Target, a nucleoside phosphorylase from Thermoprotei: MAHKKPIHILAKPEDISCFVLAAGDPNRIKMLSKLLKDFTLVNDNRGLLVYTGYWKDTRITLATHGMGGPSSSIVFEELKMLGAEVIVRLGTTGSLTPALKVGDLLVVQGAAYPKGHLEMYIPDGYMAAVPDLKVTNLLLEKAREMGIPVKLGIVFSSDAFYVEDVEFAKKWASRGVLSVEMECATLFVLSHLRGFKAGALLVVSNSLVENHSHELKGGLLRRKVIDAAKVIFESFTALKLKRKTI

Starting design, a minibinder of 67 residues: MNLEDYIEKGYISKEDAEVLLELTGEEGLDQIEAAAKTRMELGTSFNTALELYFEDDIVERFRKKIS

Backbone model:
Amino acid sequence: MAHKKPIHILAKPEDISCFVLAAGDPNRIKMLSKLLKDFTLVNDNRGLLVYTGYWKDTRITLATHGMGGPSSSIVFEELKMLGAEVIVRLGTTGSLTPALKVGDLLVVQGAAYPKGHLEMYIPDGYMAAVPDLKVTNLLLEKAREMGIPVKLGIVFSSDAFYVEDVEFAKKWASRGVLSVEMECATLFVLSHLRGFKAGALLVVSNSLVENHSHELKGGLLRRKVIDAAKVIFESFTALKLKRKTI
Amino acid sequence: MNLEDYIEKGYISKEDAEVLLELTGEEGLDQIEAAAKTRMELGTSFNTALELYFEDDIVERFRKKIS
Repeated sequence: MAHKKPIHILAKPEDISCFVLAAGDPNRIKMLSKLLKDFTLVNDNRGLLVYTGYWKDTRITLATHGMGGPSSSIVFEELKMLGAEVIVRLGTTGSLTPALKVGDLLVVQGAAYPKGHLEMYIPDGYMAAVPDLKVTNLLLEKAREMGIPVKLGIVFSSDAFYVEDVEFAKKWASRGVLSVEMECATLFVLSHLRGFKAGALLVVSNSLVENHSHELKGGLLRRKVIDAAKVIFESFTALKLKRKTI
Repeated sequence: MNLEDYIEKGYISKEDAEVLLELTGEEGLDQIEAAAKTRMELGTSFNTALELYFEDDIVERFRKKIS
């Protein structure tokens, strides 16, 4: 599988940067491409929009990974086949605790995950779903330098969006999990299996535990997503510079 | 930096800011400032900054008002 040609991302290796920002929503990827100079659409097959362009002098690819482990694993596998070395997920997440507010940005320290699609990748054990430490530290550092507040913590990567009720939230919060989303564990596990570096930065778009009905939407969500993207792009720039000096 | 500073420095015209506030209300102030800030930092065109920070219906209504 690792030596086969991609069949969903119909781009060439030269179309893809080694630095990739991935998000589930193709509309978010399209919007974020406008932050890049000289960007080009390098895939639209199956609506999996992929753009490559420049953040200042750093070449960056923006890729759509869809929803859930099965969709995102296809995209992460094929991005690696195409030459990705660092993949950072920009996503949204539902808070499980009053300490994590709608509108907060969360750097992901690790991901809890259910028995599910990752059992097919590792049927004989339980693997730590953790991001690359250096990538994660850069996300924290760049956010601080930019005056963008971030939290740090563990998420749950759910396979079933519509079973996530208040009882689900209580259970996972009691286990020290801050929020729920659907792709971080897949990204982190695959990074170890395939030899790329992973990170994740999430926008808290809603809460499963607070009575405030305000889901983060519209212009404020856009602003938070753009802030998160800029943190990721600056982290890629820092990784690029370190590679050149070593 | 606030909206008045961005207007003084030329990252958004006073007229455009006023139309955007009319369309979004006071709740849109942060978005207008973010758009101007992105123009300052990246040299992005006003049209691109507008499309980055506002929903398509707001962008369309803005263009109709200034045409």

The site on the target brings together two helical stretches. One supplies Met31, Lys34 and Leu35, and the other Gly219, Leu220, Arg222, Arg223, Ile226 and Lys230. Trp55 on a strand and Gly218 in a loop complete a surface that mixes hydrophobic side chains with positive charges. The binder meets it with helix 3, helix 4 and the loop that follows.

All structures and binding outcomes described here are computed, and none has been measured. Each design makes replacements in the best binder so far, called the template, and is compared with it.

## Design 1: p.Asp30Tyr

Binder Asp30, on helix 3, forms a salt bridge with target Arg223. With tyrosine in its place, the design comes out behind in the prediction. No reliable pose is obtained, but removing the negative charge that pairs with the arginine is a likely cause.

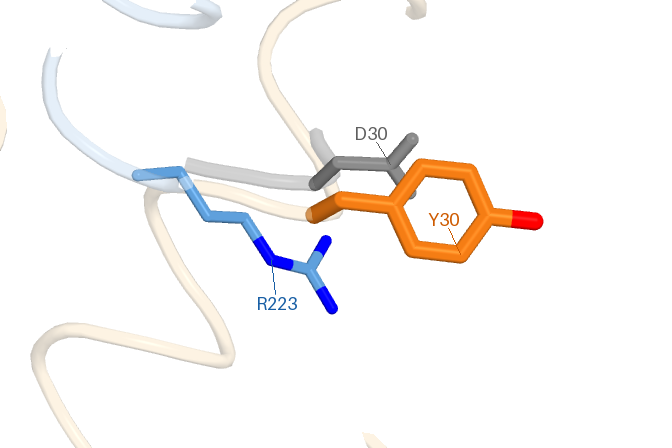
The p.Asp30Tyr replacement beside target Arg223, with the old side chain in gray, the new one in orange and the target in blue. These views use one predicted model apiece and draw its polar contacts as dashes; some don't hold up in repeat predictions, and the text doesn't count them.

## Design 2: p.Leu42Ala/p.Glu55Lys

Leu42, on binder helix 3, rests against target Trp55, while Glu55 in the binder loop touches target Gly218 and pairs with Arg222. The two replacements give a predicted loss and an uncertain pose. Alanine probably gives up hydrophobic contact, and lysine puts a positive charge near an arginine, so either could be responsible.

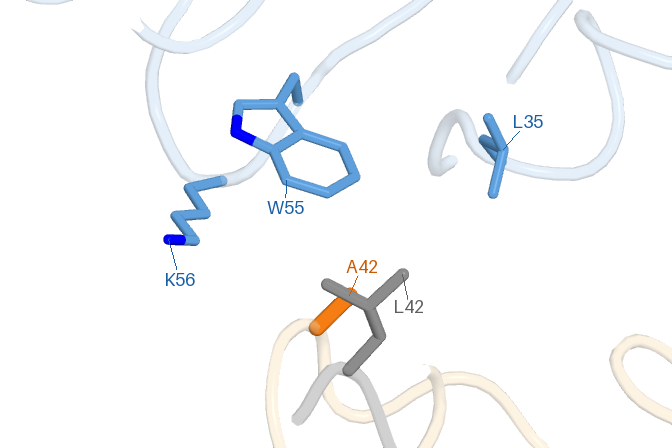
The p.Leu42Ala replacement with target Leu35, Trp55 and Lys56.

## Design 3: p.Asp30Trp/p.Phe54Asp

Tryptophan replaces the binder aspartate that pairs with target Arg223, and aspartate replaces Phe54, a loop residue that only grazes target Arg222. This design falls behind in the prediction and cannot be placed with confidence. The missing salt bridge would fit design 1, although the loop replacement may also contribute.

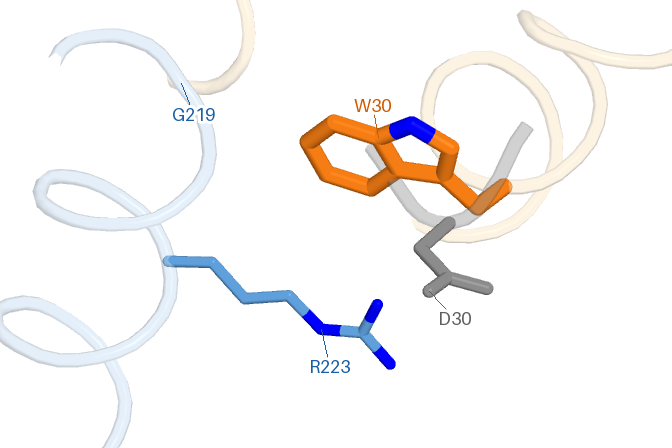
The p.Asp30Trp replacement with target Gly219 and Arg223.

## Design 4: p.Glu51Tyr

On binder helix 4, Glu51 makes a salt bridge with target Lys34 and a backbone hydrogen bond to target Arg222. Tyrosine here brings a predicted loss. The binding geometry is unresolved, but a bulky neutral ring is plausibly a poorer partner for the lysine than a carboxylate.

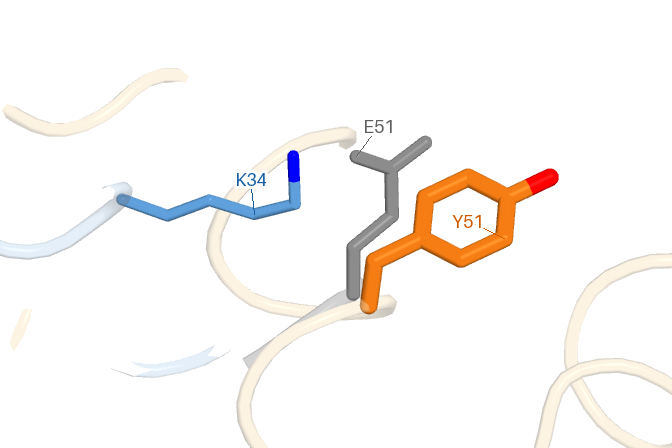
The p.Glu51Tyr replacement next to target Lys34.

## Design 5: p.Tyr53Phe

Binder Tyr53, also on helix 4, lies against target Arg223 and Ile226, and phenylalanine removes only its hydroxyl. The prediction puts the design behind, without a dependable pose. The hydroxyl appears to matter, though the template's contacts do not show why.

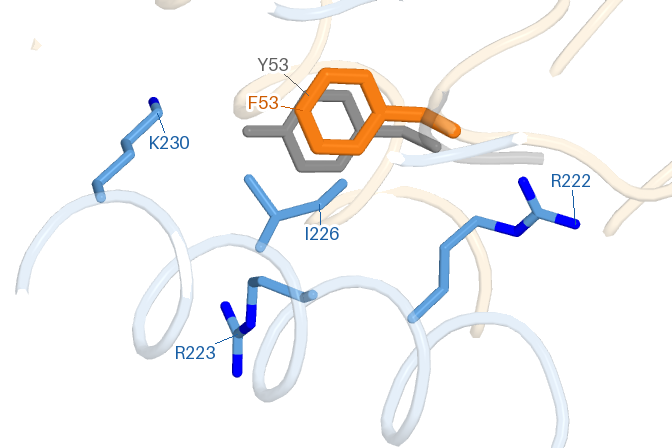
The p.Tyr53Phe replacement among target Arg222, Arg223, Ile226 and Lys230.

## Design 6: p.Asp30Glu/p.Thr44Ile

The binder's acidic partner for target Arg223 grows by one methylene, and isoleucine replaces Thr44, a loop residue with no persistent target contact. The result is a large predicted gain, and this design succeeds the starting design as the template.

Binder Glu30 keeps the salt bridge, and Ile44 makes no lasting contact with the target. The longer acid may reach the arginine with better geometry, or isoleucine may help the binder's own fold. The two effects cannot be separated.

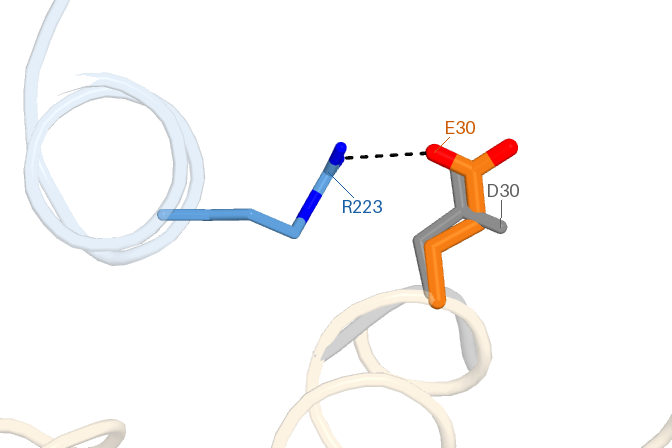
The p.Asp30Glu replacement beside target Arg223.

## Design 7: p.Gln31Asp/p.Phe54Glu

Gln31, on binder helix 3, sits against target Gly219 and hydrogen bonds to its backbone and to target Arg223. Binder Phe54 brushes target Arg222. Making both acidic leaves the design far behind in the prediction, with no trustworthy pose. Extra negative charge is evidently not enough at this basic site, perhaps because a carboxylate is costly to bury against the glycine.

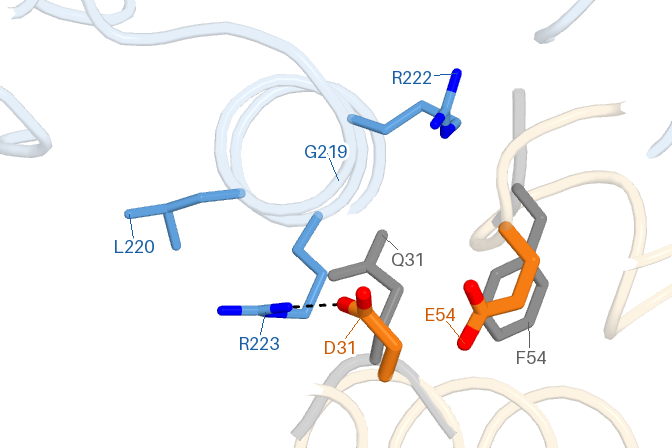
The p.Gln31Asp/p.Phe54Glu replacements with target Gly219, Leu220, Arg222 and Arg223.

## Design 8: p.Glu30His/p.Phe54Ile

Histidine replaces the binder glutamate paired with target Arg223, and isoleucine replaces the ring that skims target Arg222. A large predicted loss follows, and the pose is uncertain. Histidine cannot supply the negative charge, which fits the other losses at binder position 30, but the isoleucine may share responsibility.

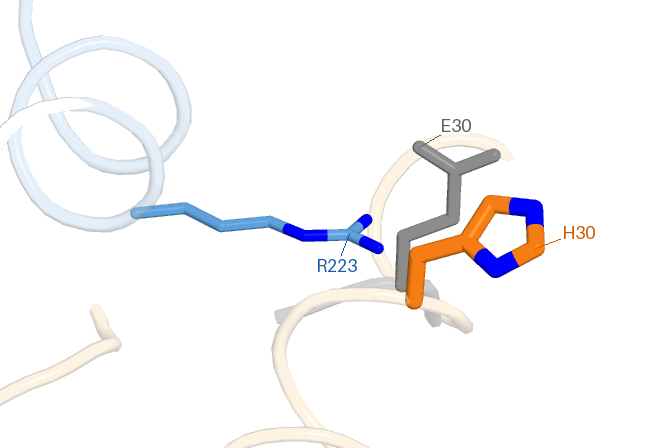
The p.Glu30His replacement next to target Arg223.

## Design 9: p.Phe54Trp

Binder Phe54, in marginal contact with target Arg222, gives way to a larger aromatic residue. The design comes out ahead in the prediction and becomes the template. Trp54 touches the arginine just as lightly, and binder Leu52 loses its contact with target Lys34, so the contacts do not explain the gain.

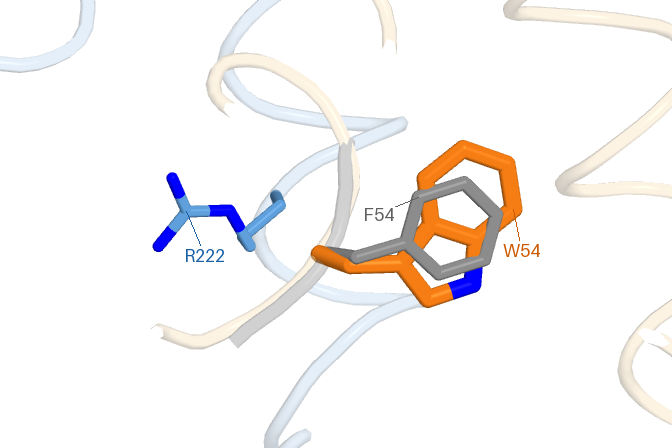
The p.Phe54Trp replacement near target Arg222.

## Design 10: p.Gln31Val/p.Leu52Met

Binder Gln31 hydrogen bonds to target Gly219 and Arg223. Leu52, on binder helix 4, nestles among target Met31, Leu35 and Ile226, with a backbone hydrogen bond to Arg222. Together the replacements yield a predicted gain, and both pass into the template.

Val31 gives up the glutamine's hydrogen bonds and lies against target Gly219 and Leu220. Met52 keeps the leucine's contacts and also reaches target Lys34, while binder Glu55 loses its salt bridge with target Arg222. Better nonpolar fit may outweigh the lost polar interactions, though neither replacement can be credited alone.

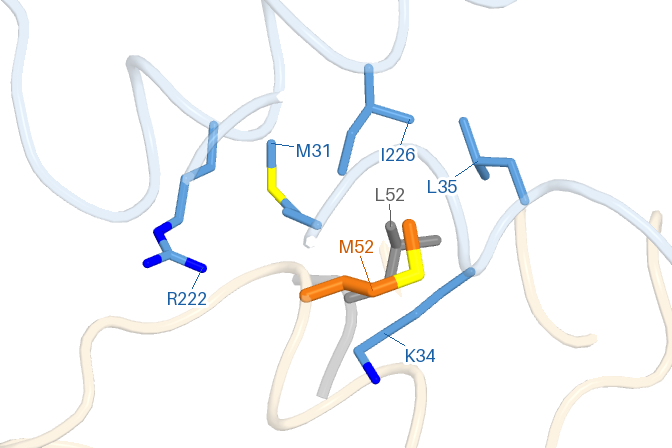
The p.Leu52Met replacement among target Met31, Lys34, Leu35, Arg222 and Ile226.

## Design 11: p.Val31Gln/p.Met52Tyr

Binder Val31, against target Gly219 and Leu220, reverts to glutamine, and tyrosine replaces the methionine lodged among target Met31, Lys34, Leu35 and Ile226. The predicted loss is large, and no reliable pose emerges. Earlier templates accommodate glutamine, so a plausible cause is that the rigid tyrosine ring fits this hydrophobic patch poorly. The reversion may add to the cost.

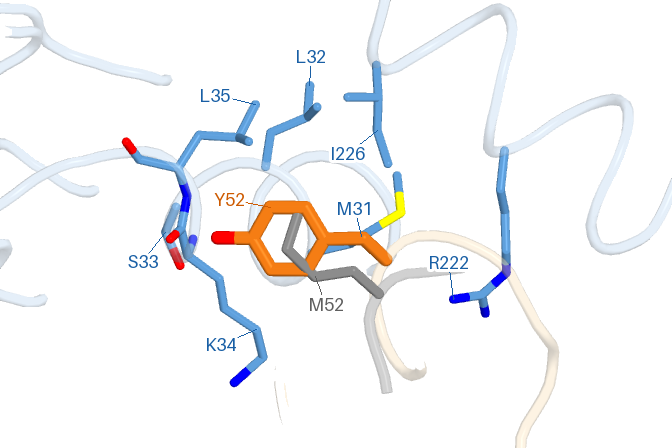
The p.Met52Tyr replacement laid onto the template's pose, with target residues including Met31, Lys34, Leu35 and Ile226.

## Design 12: p.Trp54Phe

In the current template, binder Trp54 makes a backbone hydrogen bond to target Arg222. Restoring phenylalanine leaves the prediction about level, and the template keeps tryptophan. Phe54 makes only glancing contact with the arginine. The advantage of tryptophan in design 9 therefore seems to depend on the surrounding sequence.

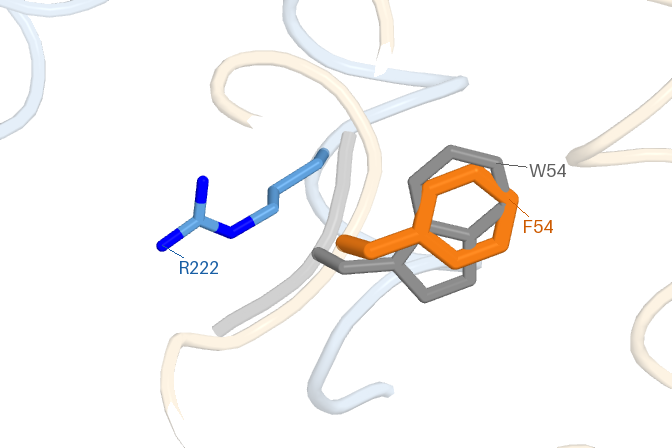
The p.Trp54Phe replacement near target Arg222.

## Design 13: p.Met52Ala/p.Lys65Arg

Binder Met52, which contacts target Met31, Lys34, Leu35 and Ile226, is cut back to alanine. Arginine replaces Lys65 on binder helix 5, which has no stable target contact. The design comes out behind in the prediction.

Ala52 retains only the backbone hydrogen bond to target Arg222, and binder Leu42 loses touch with target Leu35. Since Arg65 also makes no stable contact, the vacated hydrophobic patch is the likelier cause.

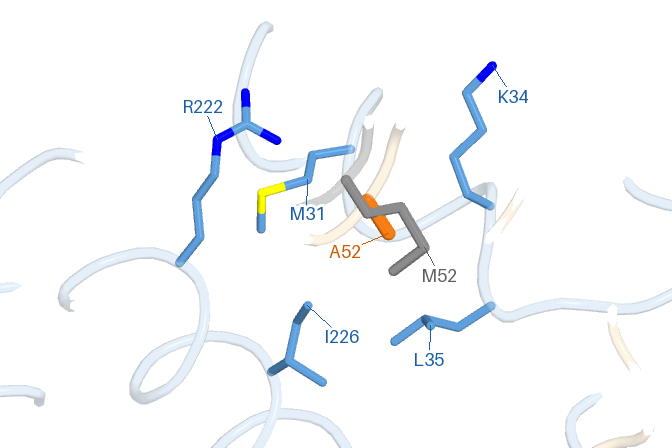
The p.Met52Ala replacement with target Met31, Lys34, Leu35, Arg222 and Ile226.

## Design 14: p.Met52Glu/p.Trp54Tyr

Glutamate replaces the binder methionine on the hydrophobic patch, and tyrosine replaces Trp54, whose backbone bonds to target Arg222. The prediction places this design far behind, with its pose unresolved. Binder position 54 accepts two other aromatic residues, so suspicion falls mainly on burying a charge among target Met31, Leu35 and Ile226.

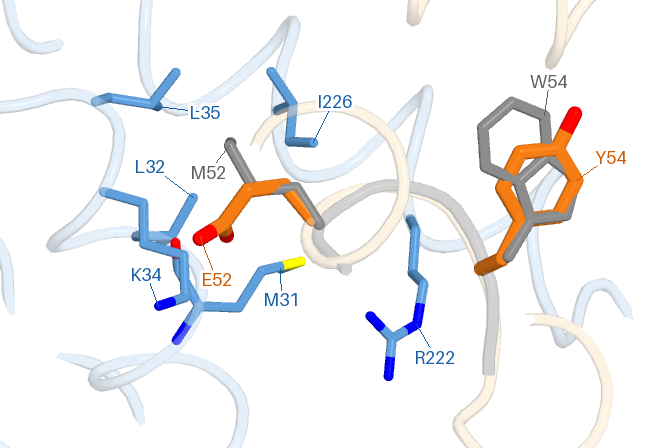
The p.Met52Glu/p.Trp54Tyr replacements laid onto the template's pose, with target residues including Met31, Leu35, Arg222 and Ile226.

## Design 15: p.Lys37Gln

Lys37 lies on binder helix 3 but has no sustained contact with the target. With glutamine the prediction is essentially unchanged, and the replacement is not carried forward. Gln37 does not engage the target either, which probably explains the indifference.

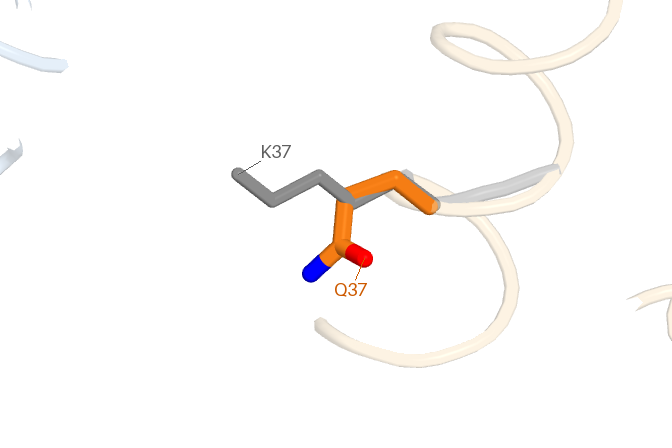
The p.Lys37Gln replacement, with no target residue near enough to be drawn.

## Design 16: p.Leu42Val/p.Glu51Phe

Binder Leu42 leans on target Leu35 and Trp55, and binder Glu51 now contributes only a backbone hydrogen bond to target Arg222. The pair of replacements produces a predicted loss. Val42 still touches the tryptophan but no longer reaches the leucine, while Phe51 keeps the backbone bond. The shorter side chain is a plausible cause, although an aromatic residue at binder position 51 also loses in design 4.

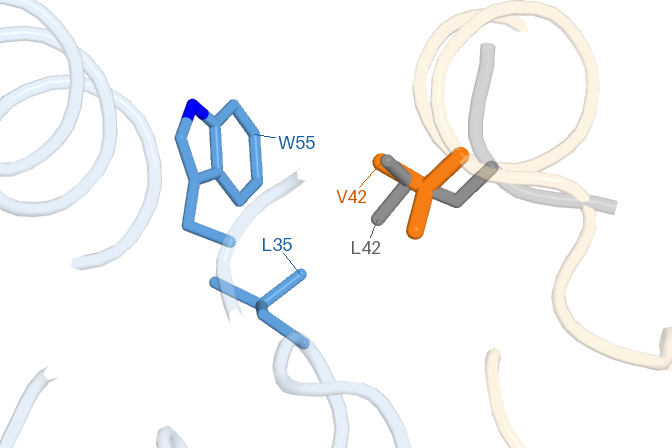
The p.Leu42Val replacement with target Leu35 and Trp55.

## Final design and target preferences

Design 10 is the best overall and comes out far ahead of the starting design in the prediction, with a confidently modelled interface. It carries p.Asp30Glu/p.Gln31Val/p.Thr44Ile/p.Leu52Met/p.Phe54Trp.

Final sequence: MNLEDYIEKGYISKEDAEVLLELTGEEGLEVIEAAAKTRMELGISFNTALEMYWEDDIVERFRKKIS

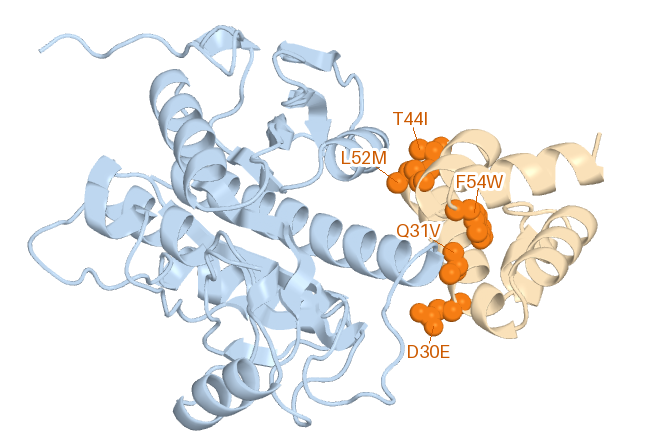
The whole final complex, with the target in pale blue, the binder in pale orange and the side chains that differ from the start as orange spheres.

The predictions favor a hydrophobic center flanked by acids that meet specific basic residues. At the center, binder position 52 suits a long, flexible, nonpolar side chain such as methionine, covering target Met31, Lys34, Leu35 and Ile226. Around it, the favored binder has Leu42 against target Leu35 and Trp55, Val31 against target Gly219 and Leu220, and Tyr53, with its hydroxyl, against target Arg223 and Ile226.

At binder position 30 the predictions favor an acid, glutamate in the best design, paired with target Arg223. Binder Thr38 and Glu41 hold target Lys230, although neither is varied here. The backbone at binder positions 51, 52 and 54 engages target Arg222, with glutamate preferred at 51 and either tryptophan or phenylalanine serving at 54.

Although several of these comparisons involve paired replacements, the predictions argue against removing the acid at binder position 30, shortening Leu42, placing an aromatic residue at 51, or using alanine, tyrosine or glutamate at 52. They also disfavor the designs with lysine at 55 or with acids at 31 or 54, so negative charge appears useful only where it is positioned to meet a partner.